# Binder variants against an ectin-like protein from Pocilloporidae

The target is an ectin-like protein from Pocilloporidae; the sequence shown may be one domain of it.

Target sequence: MLTPVLVLSLAFFFCDAAQGRVGFPLRRFPSEDKLQIRKRSSVDESACLEAHNAKRDLHSASPLTWDGNLASKAQAWANHLASIGSMQHDPNADEGENLFVSYSSEPHWSSCQDAVEEWYAEIKDYDFNDPRFSSKTGHFTQVVWKATTKLGVAKATAHQGGFYVTYIVARYSPPGNYQGQFAENVSEN

Starting design of the binder: MRTLAELRELIADYEKNGVPDPPEAHRRFAAIIRKMARRGEPPDLADIRFKLTKIPRSPEDRR

Modelled complex:
Amino acid sequence: MLTPVLVLSLAFFFCDAAQGRVGFPLRRFPSEDKLQIRKRSSVDESACLEAHNAKRDLHSASPLTWDGNLASKAQAWANHLASIGSMQHDPNADEGENLFVSYSSEPHWSSCQDAVEEWYAEIKDYDFNDPRFSSKTGHFTQVVWKATTKLGVAKATAHQGGFYVTYIVARYSPPGNYQGQFAENVSEN
Amino acid sequence: MRTLAELRELIADYEKNGVPDPPEAHRRFAAIIRKMARRGEPPDLADIRFKLTKIPRSPEDRR
């Protein structure tokens, strides 16, 4: 009964069994459905910022500060993606953008911190001796991009085809991942 | 089940050959999920994740 779990741009293998609540403990008992939905659909600003800044500290990048306007734009886009069931960048945004979507057959909602871990894990594929953009590493490089100073993150949830779906949109300003700027913006230490 | 087999084949393909185009890969996955829902087929996958990275607009803006 083992089923693989697919991660776009990263191989993430299967959960051993539905009985294994690894990674998504169901501690919440029913209260108000609207209250629980709002908690599941909101990003913890402080925790999300700390998750980013912990990674940046490992790479000599100054800490980001939260930007409410970026977060509001991220929320609008996350809501849009959830409403249409699609994964695509906002064509009208000029800031940096990392996207994450998860599907869980259990009532589990991914957090910003979960997304940051997935994005940062791309470091295993980044060649610090040949710094350049790659679709396999672009989330990592944006997370630790030295010239980026502002962060705004939001999420939206949906229930689709028996799955609990979480869309997470992170916006970064100034944008990272400019060709020719990786060596100066992405430090190994 | 046929739809579940289709999903497993897609996952196996992505694991073996990589994910060529994240928006297209997500579209194909979502289509299978809609078919499973319409047929009343339960999912047996615990967790599936997608991510998409952004390339900045133009090299002219960089230097």
């Amino acid at each position: 009964m083992l089923t693989p779990v697919l991660v776009l741009s990263l191989a993430f293998f299967f959960c051993d069994a539905a009985q294994g609540r690894v990674g998504f403990p169901l501690r919440r008992f029913p209260s108000e459905d609207k209250l629980q939905i709002r908690k599941r659909s909101s990003v913890d600003e402080s925790a999300c910022l700390e998750a980013h800044n912990a990674k940046r500290d490992l790479h000599s990048a100054s800490p980001l500060t939260w930007d409410g306007n970026l977060a509001s734009k991220a929320q609008a886009w996350a809501n849009h993606l959830a409403s249409i069931g699609s994964m695509q960048h906002d064509p009208n945004a000029d800031e940096g953008e990392n996207l994450f979507v998860s599907y869980s057959s259990e009532p589990h909602w991914s957090s910003c911190q979960d997304a940051v871990e997935e994005w940062y894990a791309e470091i295993k594929d980044y060649d610090f001796n040949d710094p350049r953009f790659s679709s396999k590493t672009g989330h990592f490089t944006q997370v630790v991009w030295k010239a980026t100073t502002k962060l705004g993150v939001a999420k939206a949830t949906a229930h689709q085809g028996g799955f609990y779906v979480t869309y997470i949109v992170a916006r970064y300003s100034p944008p990272g991942n400019y060709q020719g700027q990786f060596a100066e913006n992405v430090s190994e230490n | 089940m046929r739809t579940l087999a289709e999903l497993r084949e897609l996952i196996a393909d992505y694991e073996k050959n990589g994910v060529p185009d994240p928006p297209e890969a997500h579209r194909r996955f979502a289509a299978i999920i809609r078919k499973m829902a319409r047929r009343g087929e339960p999912p047996d996958l615990a967790d599936i994740r997608f991510k998409l990275t952004k390339i900045p607009r133009s090299p002219e803006d960089r230097r």

Structures and effects alike are computed with a structure prediction model, and none has been confirmed by experiment.

## Helix 2 and the strand

The first variant combines Pro23Asp in the binder's second helix, Ala46Met in the loop before its strand, and Leu52Asn in the strand. The parent, here the starting design, has no reliably predicted placement on the target, so its contacts are unknown. In the event of these substitutions, affinity for the target is predicted to increase, and all three are carried forward. Met46 lies against target Phe163, and its backbone hydrogen-bonds to Ser105. Asn52 touches Met87, His89 and Leu99, with a hydrogen bond to His89 and another from its backbone to His139. Asp23 only grazes Met87. Polar Asn52 probably suits His89 better than leucine, though the three effects cannot be separated.

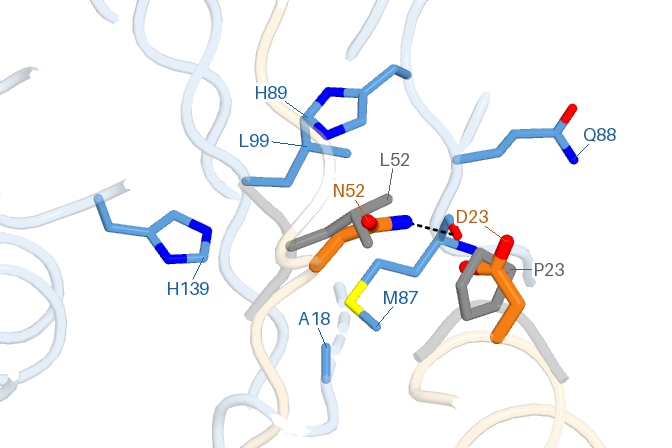
Close-up of Leu52Asn and Pro23Asp near target residues Met87, His89, Leu99 and His139, with old side chains gray, new ones orange and target residues blue. Throughout, dashed lines are the polar contacts of just the one model drawn; the text follows the consensus of the predictions, so the two can differ.

The next variant carries His26Asn in helix 2, Asn52Val in the strand and Pro59Tyr in the C-terminal loop. In the parent, His26 touches target Ser86, Met87 and Tyr103 and hydrogen-bonds to Tyr103; Asn52 has the contacts just described; Pro59 has no lasting contact. Predicted verdict for this entry: impaired binder. The parent is kept. The variant's placement is too uncertain to assign new contacts. Valine's side chain cannot hydrogen-bond to His89 as asparagine's does, which may contribute.

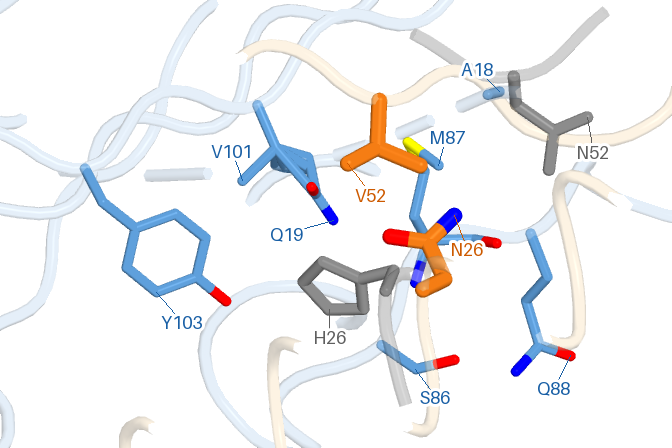
Close-up of Asn52Val and His26Asn, the variant laid onto the parent's pose, with target residues Ser86, Met87, Val101 and Tyr103.

## The strand and its flanks

This variant joins Ile11Leu and Glu15Gln in helix 1 with Arg49Asn in the strand. Neither helix residue has a lasting contact in the parent, whereas Arg49 touches target Phe12, Phe100, Ser102 and Glu118 and forms a salt bridge with Glu118. For these substitutions, predicted binding to the target is steady, and the parent is kept. Leu11 and Gln15 remain without partners, and uncharged Asn49 keeps only Phe100. The pose shifts, and binder Asp47 gains a hydrogen bond to Ser104, which may offset the lost charge pairing.

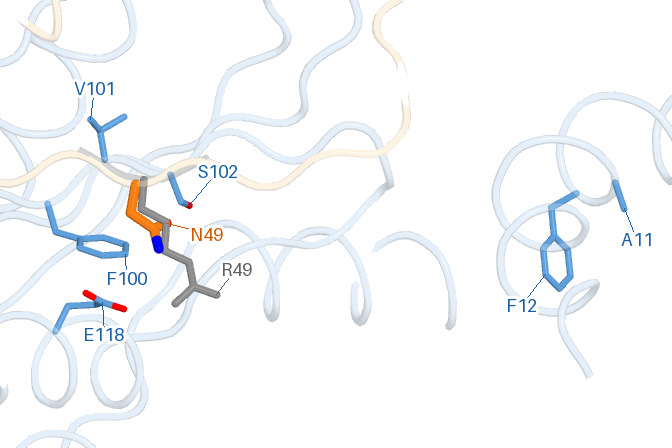
Close-up of Arg49Asn with target residues Phe12, Phe100, Ser102 and Glu118.

Asp47Glu in the strand, Ile55Pro in the loop after it and Asp61Arg near the C-terminus come together next. Asp47 makes slight contact with target Leu8, Tyr103 and Ser104; the other two positions have no steady partner. In the event of this combination, affinity is predicted to increase, and the three substitutions are carried forward. Glu47 rests on Ser104, Pro55 brushes Phe133, and Arg61 still lacks a partner. As the pose shifts, the Asn52 backbone hydrogen-bonds to His89, while the side chains of Thr53 and Lys54 reach the backbones of Ser135 and Glu95. Lys51 loses Glu122, and Thr53 loses His139. The added hydrogen bonds may explain the gain, but no single substitution can be credited.

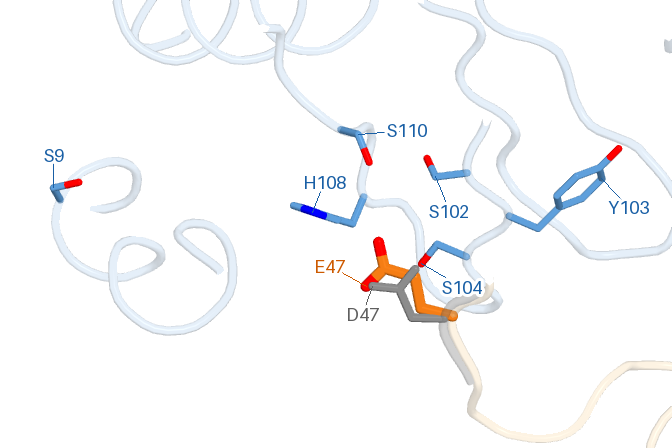
Close-up of Asp47Glu with target residues Ser102, Tyr103 and Ser104.

## The middle of helix 2

Ala30Leu is made alone, in helix 2, where Ala30 lightly touches target Gly85 and Tyr103. Predicted verdict for the Ala30Leu entry: improved binder. Leucine is carried forward. Leu30 settles against Gly85 and Gln160, while nearby Ala37 gains Gly161 and Pro43 loses Gly162. The larger hydrophobic side chain probably covers more of the target surface.

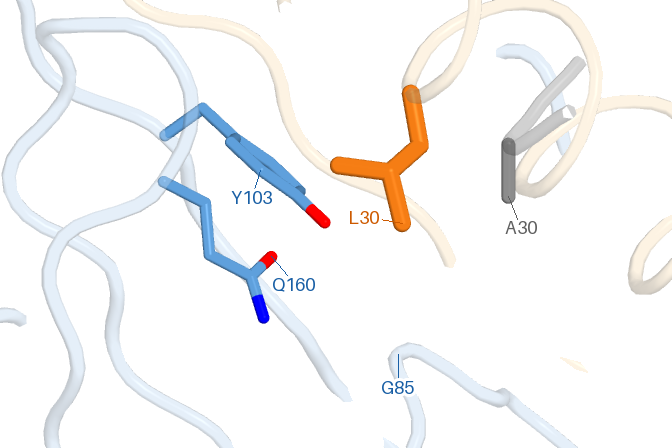
Close-up of Ala30Leu with target residues Gly85, Tyr103 and Gln160.

Ile33Leu, one turn further along the helix, is also made alone. Ile33 touches target Tyr103, Gly161 and Phe163. For this substitution, predicted binding is far lower, and the parent is kept. Leu33 retains Tyr103 and Phe163 but loses Gly161. The pose shifts, and Asp23 and His26 gain hydrogen bonds to Ser86 and the Gly85 backbone. Isoleucine and leucine are equally large and similarly greasy, so side-chain shape probably matters here, but the contacts alone do not explain so large a loss.

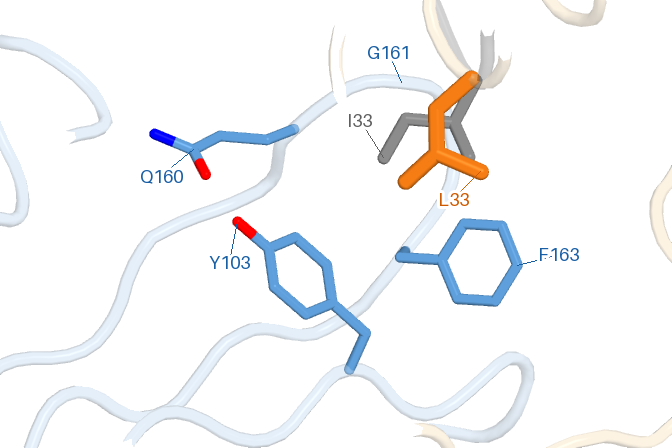
Close-up of Ile33Leu with target residues Tyr103, Gly161 and Phe163.

## From helix 2 to the C-terminal loop

Ile33Leu returns with Ile48Phe in the strand and Arg57Met in the C-terminal loop. Ile33 has the contacts already given. The Ile48 backbone pairs with that of target Tyr103. Arg57 touches Pro175 and Tyr178, its side chain hydrogen-bonds to the Glu95 backbone, and its own backbone pairs with Asn177 and Gln179. In the event of this trio, affinity is predicted to decrease, so the parent stays. Leu33 again loses Gly161, while Phe48 adds contact with Tyr103 and Phe163. Met57 keeps the backbone pairing and gains Asn177, but its nonpolar side chain loses the hydrogen bond to Glu95, a plausible part of the cost.

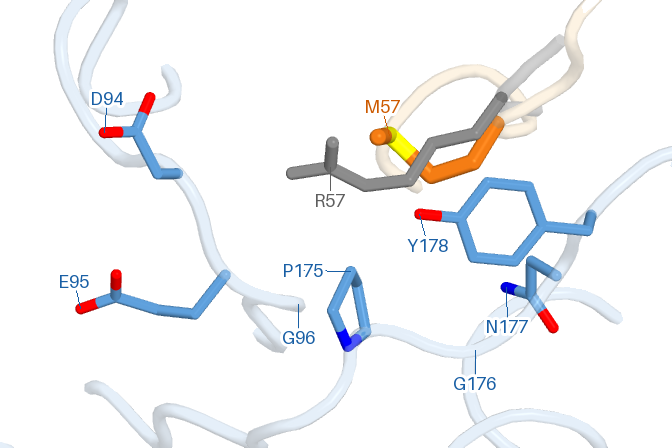
Close-up of Arg57Met with target residues Glu95, Pro175, Asn177 and Tyr178.

The following variant has Phe50Glu and Asn52Phe in the strand and Arg57Tyr in the loop. Phe50 lies on target Val101 and Tyr103, its backbone pairing with Val101. The Asn52 side chain now touches Met87 and hydrogen-bonds to its backbone, while the Asn52 backbone bonds to His89 and His139. Arg57 is as before. Predicted verdict for this entry: severely impaired binder. The parent is kept. No dependable placement remains from which to read new contacts. A charged glutamate facing Val101 is a likely liability, though its share cannot be isolated.

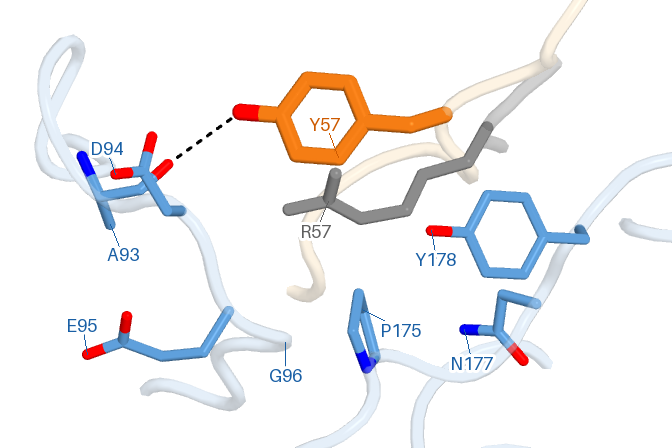
Close-up of Arg57Tyr with target residues Asp94, Glu95, Pro175, Asn177 and Tyr178.

## Both helices and the loops

Phe29Ile in helix 2 is paired with Leu45Glu in the loop before the strand. Phe29 lies on target Tyr103, and Leu45 on Glu106. For this pair, predicted binding is higher, and both substitutions are carried forward. Ile29 has no steady contact, and Glu45 sits near Glu106, a like charge. Elsewhere, Pro43 gains Gly162 and Phe50 gains Met87, while Ala37 loses Gly161 and Arg49 loses Ser102. These contacts do not clearly explain the improvement.

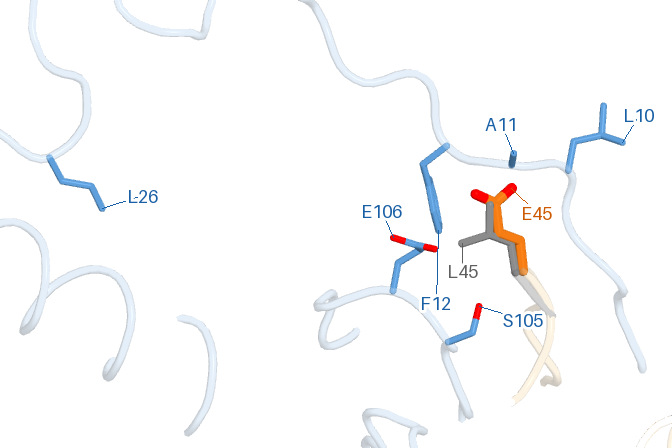
Close-up of Leu45Glu with target residues Ser105 and Glu106.

Ile11Val in helix 1 joins Pro56Ser and Pro59Ala in the C-terminal loop. Ile11 has no steady contact; Pro56 rests on target Phe133 and Gln179, and Pro59 on Gln179. In the event of these substitutions, affinity is predicted to decrease greatly, and the parent stays. Val11 remains without a partner. Ser56 keeps Phe133 and hydrogen-bonds to Gln179, while Ala59 merely grazes Tyr178. The pose shifts, Ile33 loses Tyr103 and Phe50 loses Met87. The smaller loop side chains probably cover less of the target.

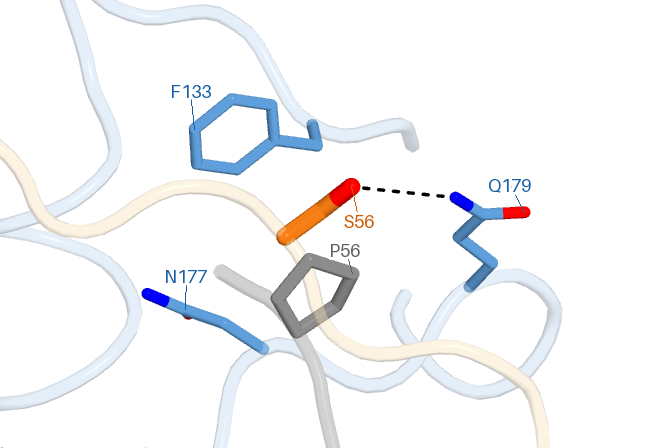
Close-up of Pro56Ser with target residues Phe133, Asn177 and Gln179.

Leu7Val in helix 1 is combined with Asp23Ser and Arg34Tyr in helix 2. Leu7 lies on target Phe163. The Asp23 side chain hydrogen-bonds to Gln88 and the Met87 backbone, and Arg34 hydrogen-bonds to Gln160. Predicted verdict for this entry: severely impaired binder. The parent is kept. The new placement is unreliable, so replacement contacts cannot be assigned. Valine is smaller than leucine and may fill the space by Phe163 less well, but any of the three could be responsible.

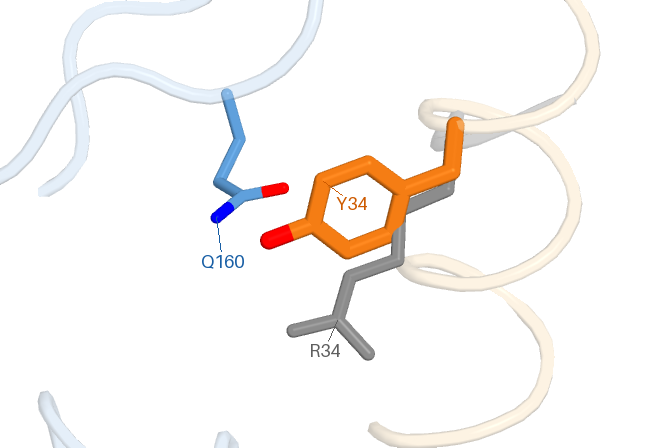
Close-up of Arg34Tyr, the variant laid onto the parent's pose, with target residue Gln160.

## The strand's centre and the loop beyond

Phe50Met, Asn52Met and Arg57Tyr form the next variant. Phe50 now touches target Met87, Val101 and Tyr103; Asn52 and Arg57 keep the hydrogen bonds described above. For this combination, predicted binding is far lower, and the parent is kept. Met50 retains Val101 but exchanges Met87 and Tyr103 for Leu10. Met52 touches Met87, Gln88 and Leu99, yet its side chain cannot replace asparagine's hydrogen bond to the Met87 backbone, a likely contributor. Tyr57 only skims Asn177 and Gln179. The pose also shifts.

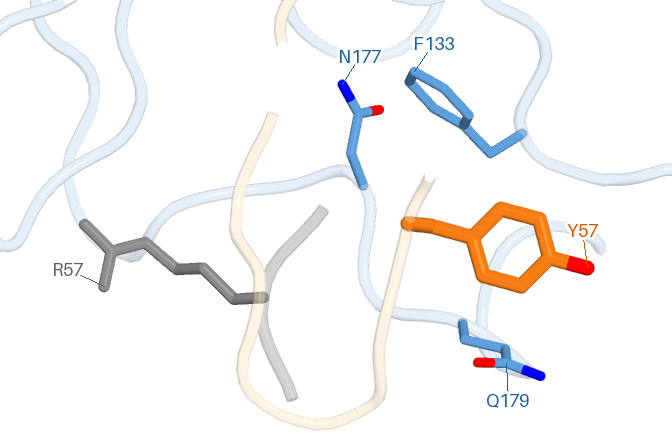
Close-up of Arg57Tyr, the old binder laid onto the new pose, with target residues Phe133, Asn177 and Gln179.

Arg34Ile in helix 2 and Pro59Asn in the C-terminal loop are made together. Arg34 hydrogen-bonds to target Gln160, and Pro59 rests on Gln179. In the event of this pair, affinity is predicted to decrease, and the parent stays. Ile34 has only faint contact with Gly161; the Asn59 side chain hydrogen-bonds to the Gln179 backbone. Pro43, Glu47 and Phe50 lose Gly162, Ser104 and Tyr103, respectively. Isoleucine's nonpolar side chain cannot restore the bond to Gln160, which may account for part of the loss.

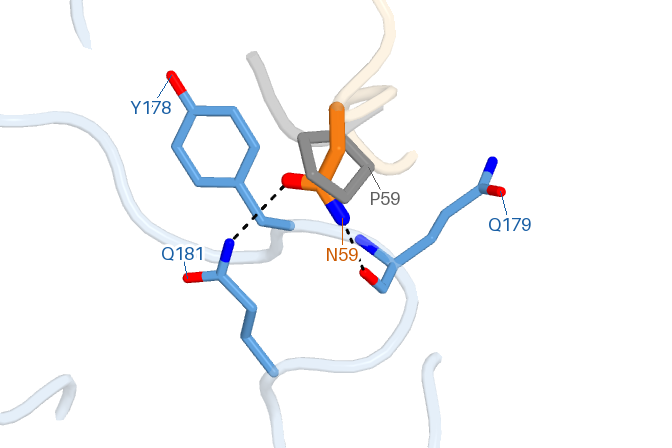
Close-up of Pro59Asn with target residues Tyr178 and Gln179.

Leu7Met in helix 1, Leu30Phe in helix 2 and Pro56Leu in the loop come next. Leu7 lies on target Phe163, Leu30 on Gly85, Tyr103 and Gln160, and Pro56 on Phe133 and Gln179. Predicted verdict for this entry: severely impaired binder. The parent is kept. Met7 holds Phe163, and Phe30 trades Gln160 for Val165. Leu56 leaves both old partners for His89, Gly96 and Glu97, with a backbone hydrogen bond to Asn177. The pose shifts, and Arg49 loses its salt bridge with Glu118. The displaced loop may be costly, but the cause is not isolated.

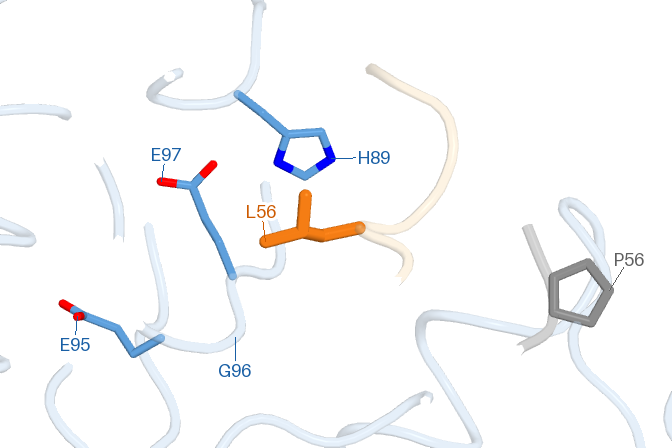
Close-up of Pro56Leu, the old binder laid onto the new pose, with target residues His89, Gly96 and Glu97.

Phe50Leu in the strand is joined by Thr53Val and Pro56Val in the loop. Phe50 touches target Met87, Val101 and Tyr103. Thr53 touches Phe133, Ser135 and Gly138, and its side chain hydrogen-bonds to His139 and the Ser135 backbone. Pro56 lies on Phe133 and Gln179. For these substitutions, predicted binding is higher, and all three are carried forward. Leu50 keeps Val101 and Tyr103. Val53 loses the side-chain hydrogen bonds but touches His139, and its backbone bonds to His89. Val56 adds Phe182 to its old partners, a hydrophobic contact that may help. Asp23 and His26 also gain hydrogen bonds, to Ser86 and Tyr167.

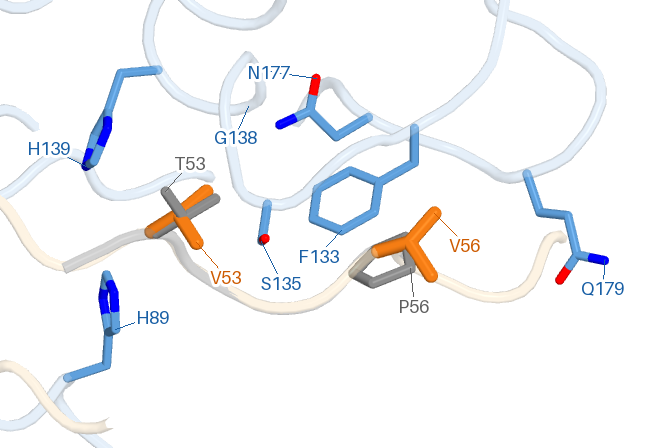
Close-up of Thr53Val and Pro56Val with target residues His89, Phe133, Ser135, His139 and Gln179.

## Helix 2 and the Tyr178–Gln179 surface

His26Arg and Ala37Gly in helix 2 are combined with Glu47Leu in the strand. His26 touches target Gly85, Ser86, Met87, Val101, Tyr103 and Tyr167, and hydrogen-bonds to both tyrosines. Ala37 lies on Gly161, and Glu47 on Ser104. In the event of this trio, affinity is predicted to decrease greatly, so the parent stays. Arg26 keeps only Met87, Gly37 grazes Gly161, and Leu47 still meets Ser104. The pose shifts, and Asp23 loses its hydrogen bonds to Ser86 and the Met87 backbone. Larger, charged arginine probably fits poorly where His26 sat.

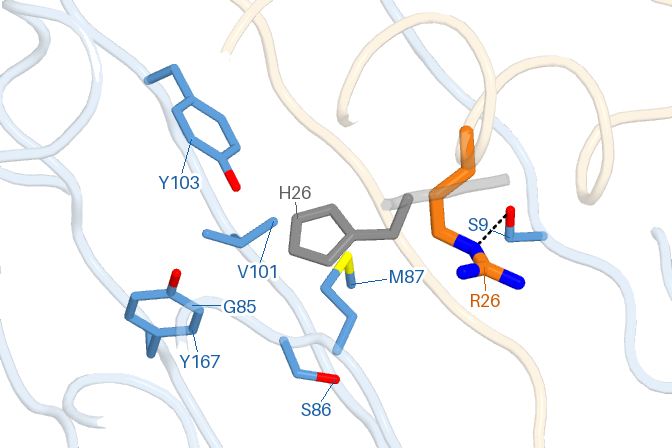
Close-up of His26Arg with target residues Gly85, Ser86, Met87, Tyr103 and Tyr167.

Ser58Tyr is made alone in the C-terminal loop, where Ser58 lightly touches target Tyr178 and Gln179. Predicted verdict for the Ser58Tyr entry: equivalent binder. The parent is kept. Tyr58 rests more firmly on Gln179, and Arg57 regains a hydrogen bond to the Glu95 backbone. The larger aromatic side chain adds contact here without a clear predicted benefit.

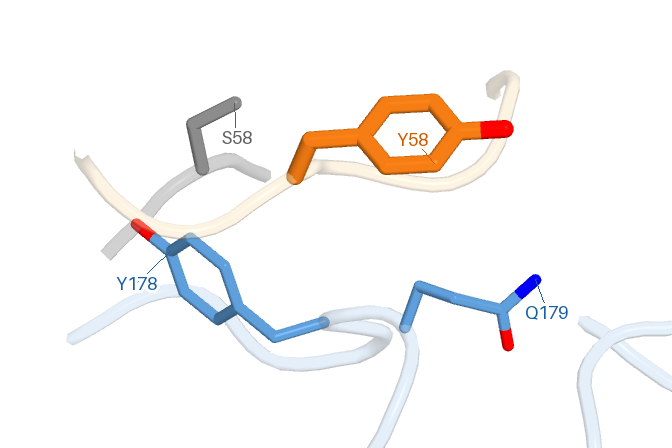
Close-up of Ser58Tyr with target residues Tyr178 and Gln179.

## The final design

The overall best is the variant that introduced Phe50Leu, Thr53Val and Pro56Val. It is predicted to bind far better than the starting design, with a confidently modelled interface.

Final design: MRTLAELRELIADYEKNGVPDPDEAHRRILAIIRKMARRGEPPDEMEIRLKNVKPVRSPERRR

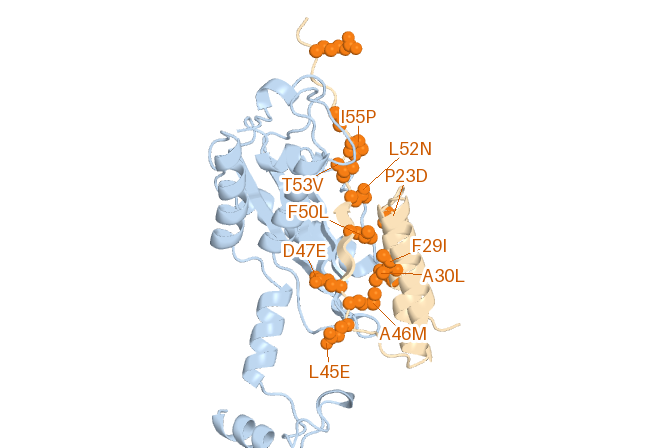
The whole final complex, with the target pale blue, the binder pale orange and the side chains that differ from the start shown as orange spheres.

## What this target wants from a binder

The predictions favor a helix 2 that pairs hydrophobic contact with a few polar anchors. Leucine at position 30 has the clearest support, having improved the design alone; isoleucine at 33 is preferred to leucine, which is much worse alone. His26 bridges Tyr103 and Tyr167, and both replacements tried there belong to losing combinations. Asp23, hydrogen-bonding around Ser86 to Gln88, also looks worth keeping.

In the strand, position 50 favors a hydrophobic side chain against Val101 and Tyr103. Leucine appears in a winning combination, while glutamate and methionine appear in losing ones. Position 52 favors asparagine: valine, phenylalanine and methionine all accompany losses. Arg49 pairs with Glu118, yet a variant without that pairing holds steady, so it seems helpful rather than essential.

In the loop beyond, valine at 53 and 56 suits the surface around Phe133, while serine and leucine at 56 accompany large losses. Arg57 reaches Asp94 in the final model, and methionine and tyrosine there both accompany losses. Pro59 is best left alone on present evidence.

The predictions advise against charge facing Val101, against losing polar groups that meet the Met87–His89 stretch, and against assuming that more contact means stronger binding. Most substitutions were tested in groups, so beyond positions 30, 33 and 58 these preferences remain provisional.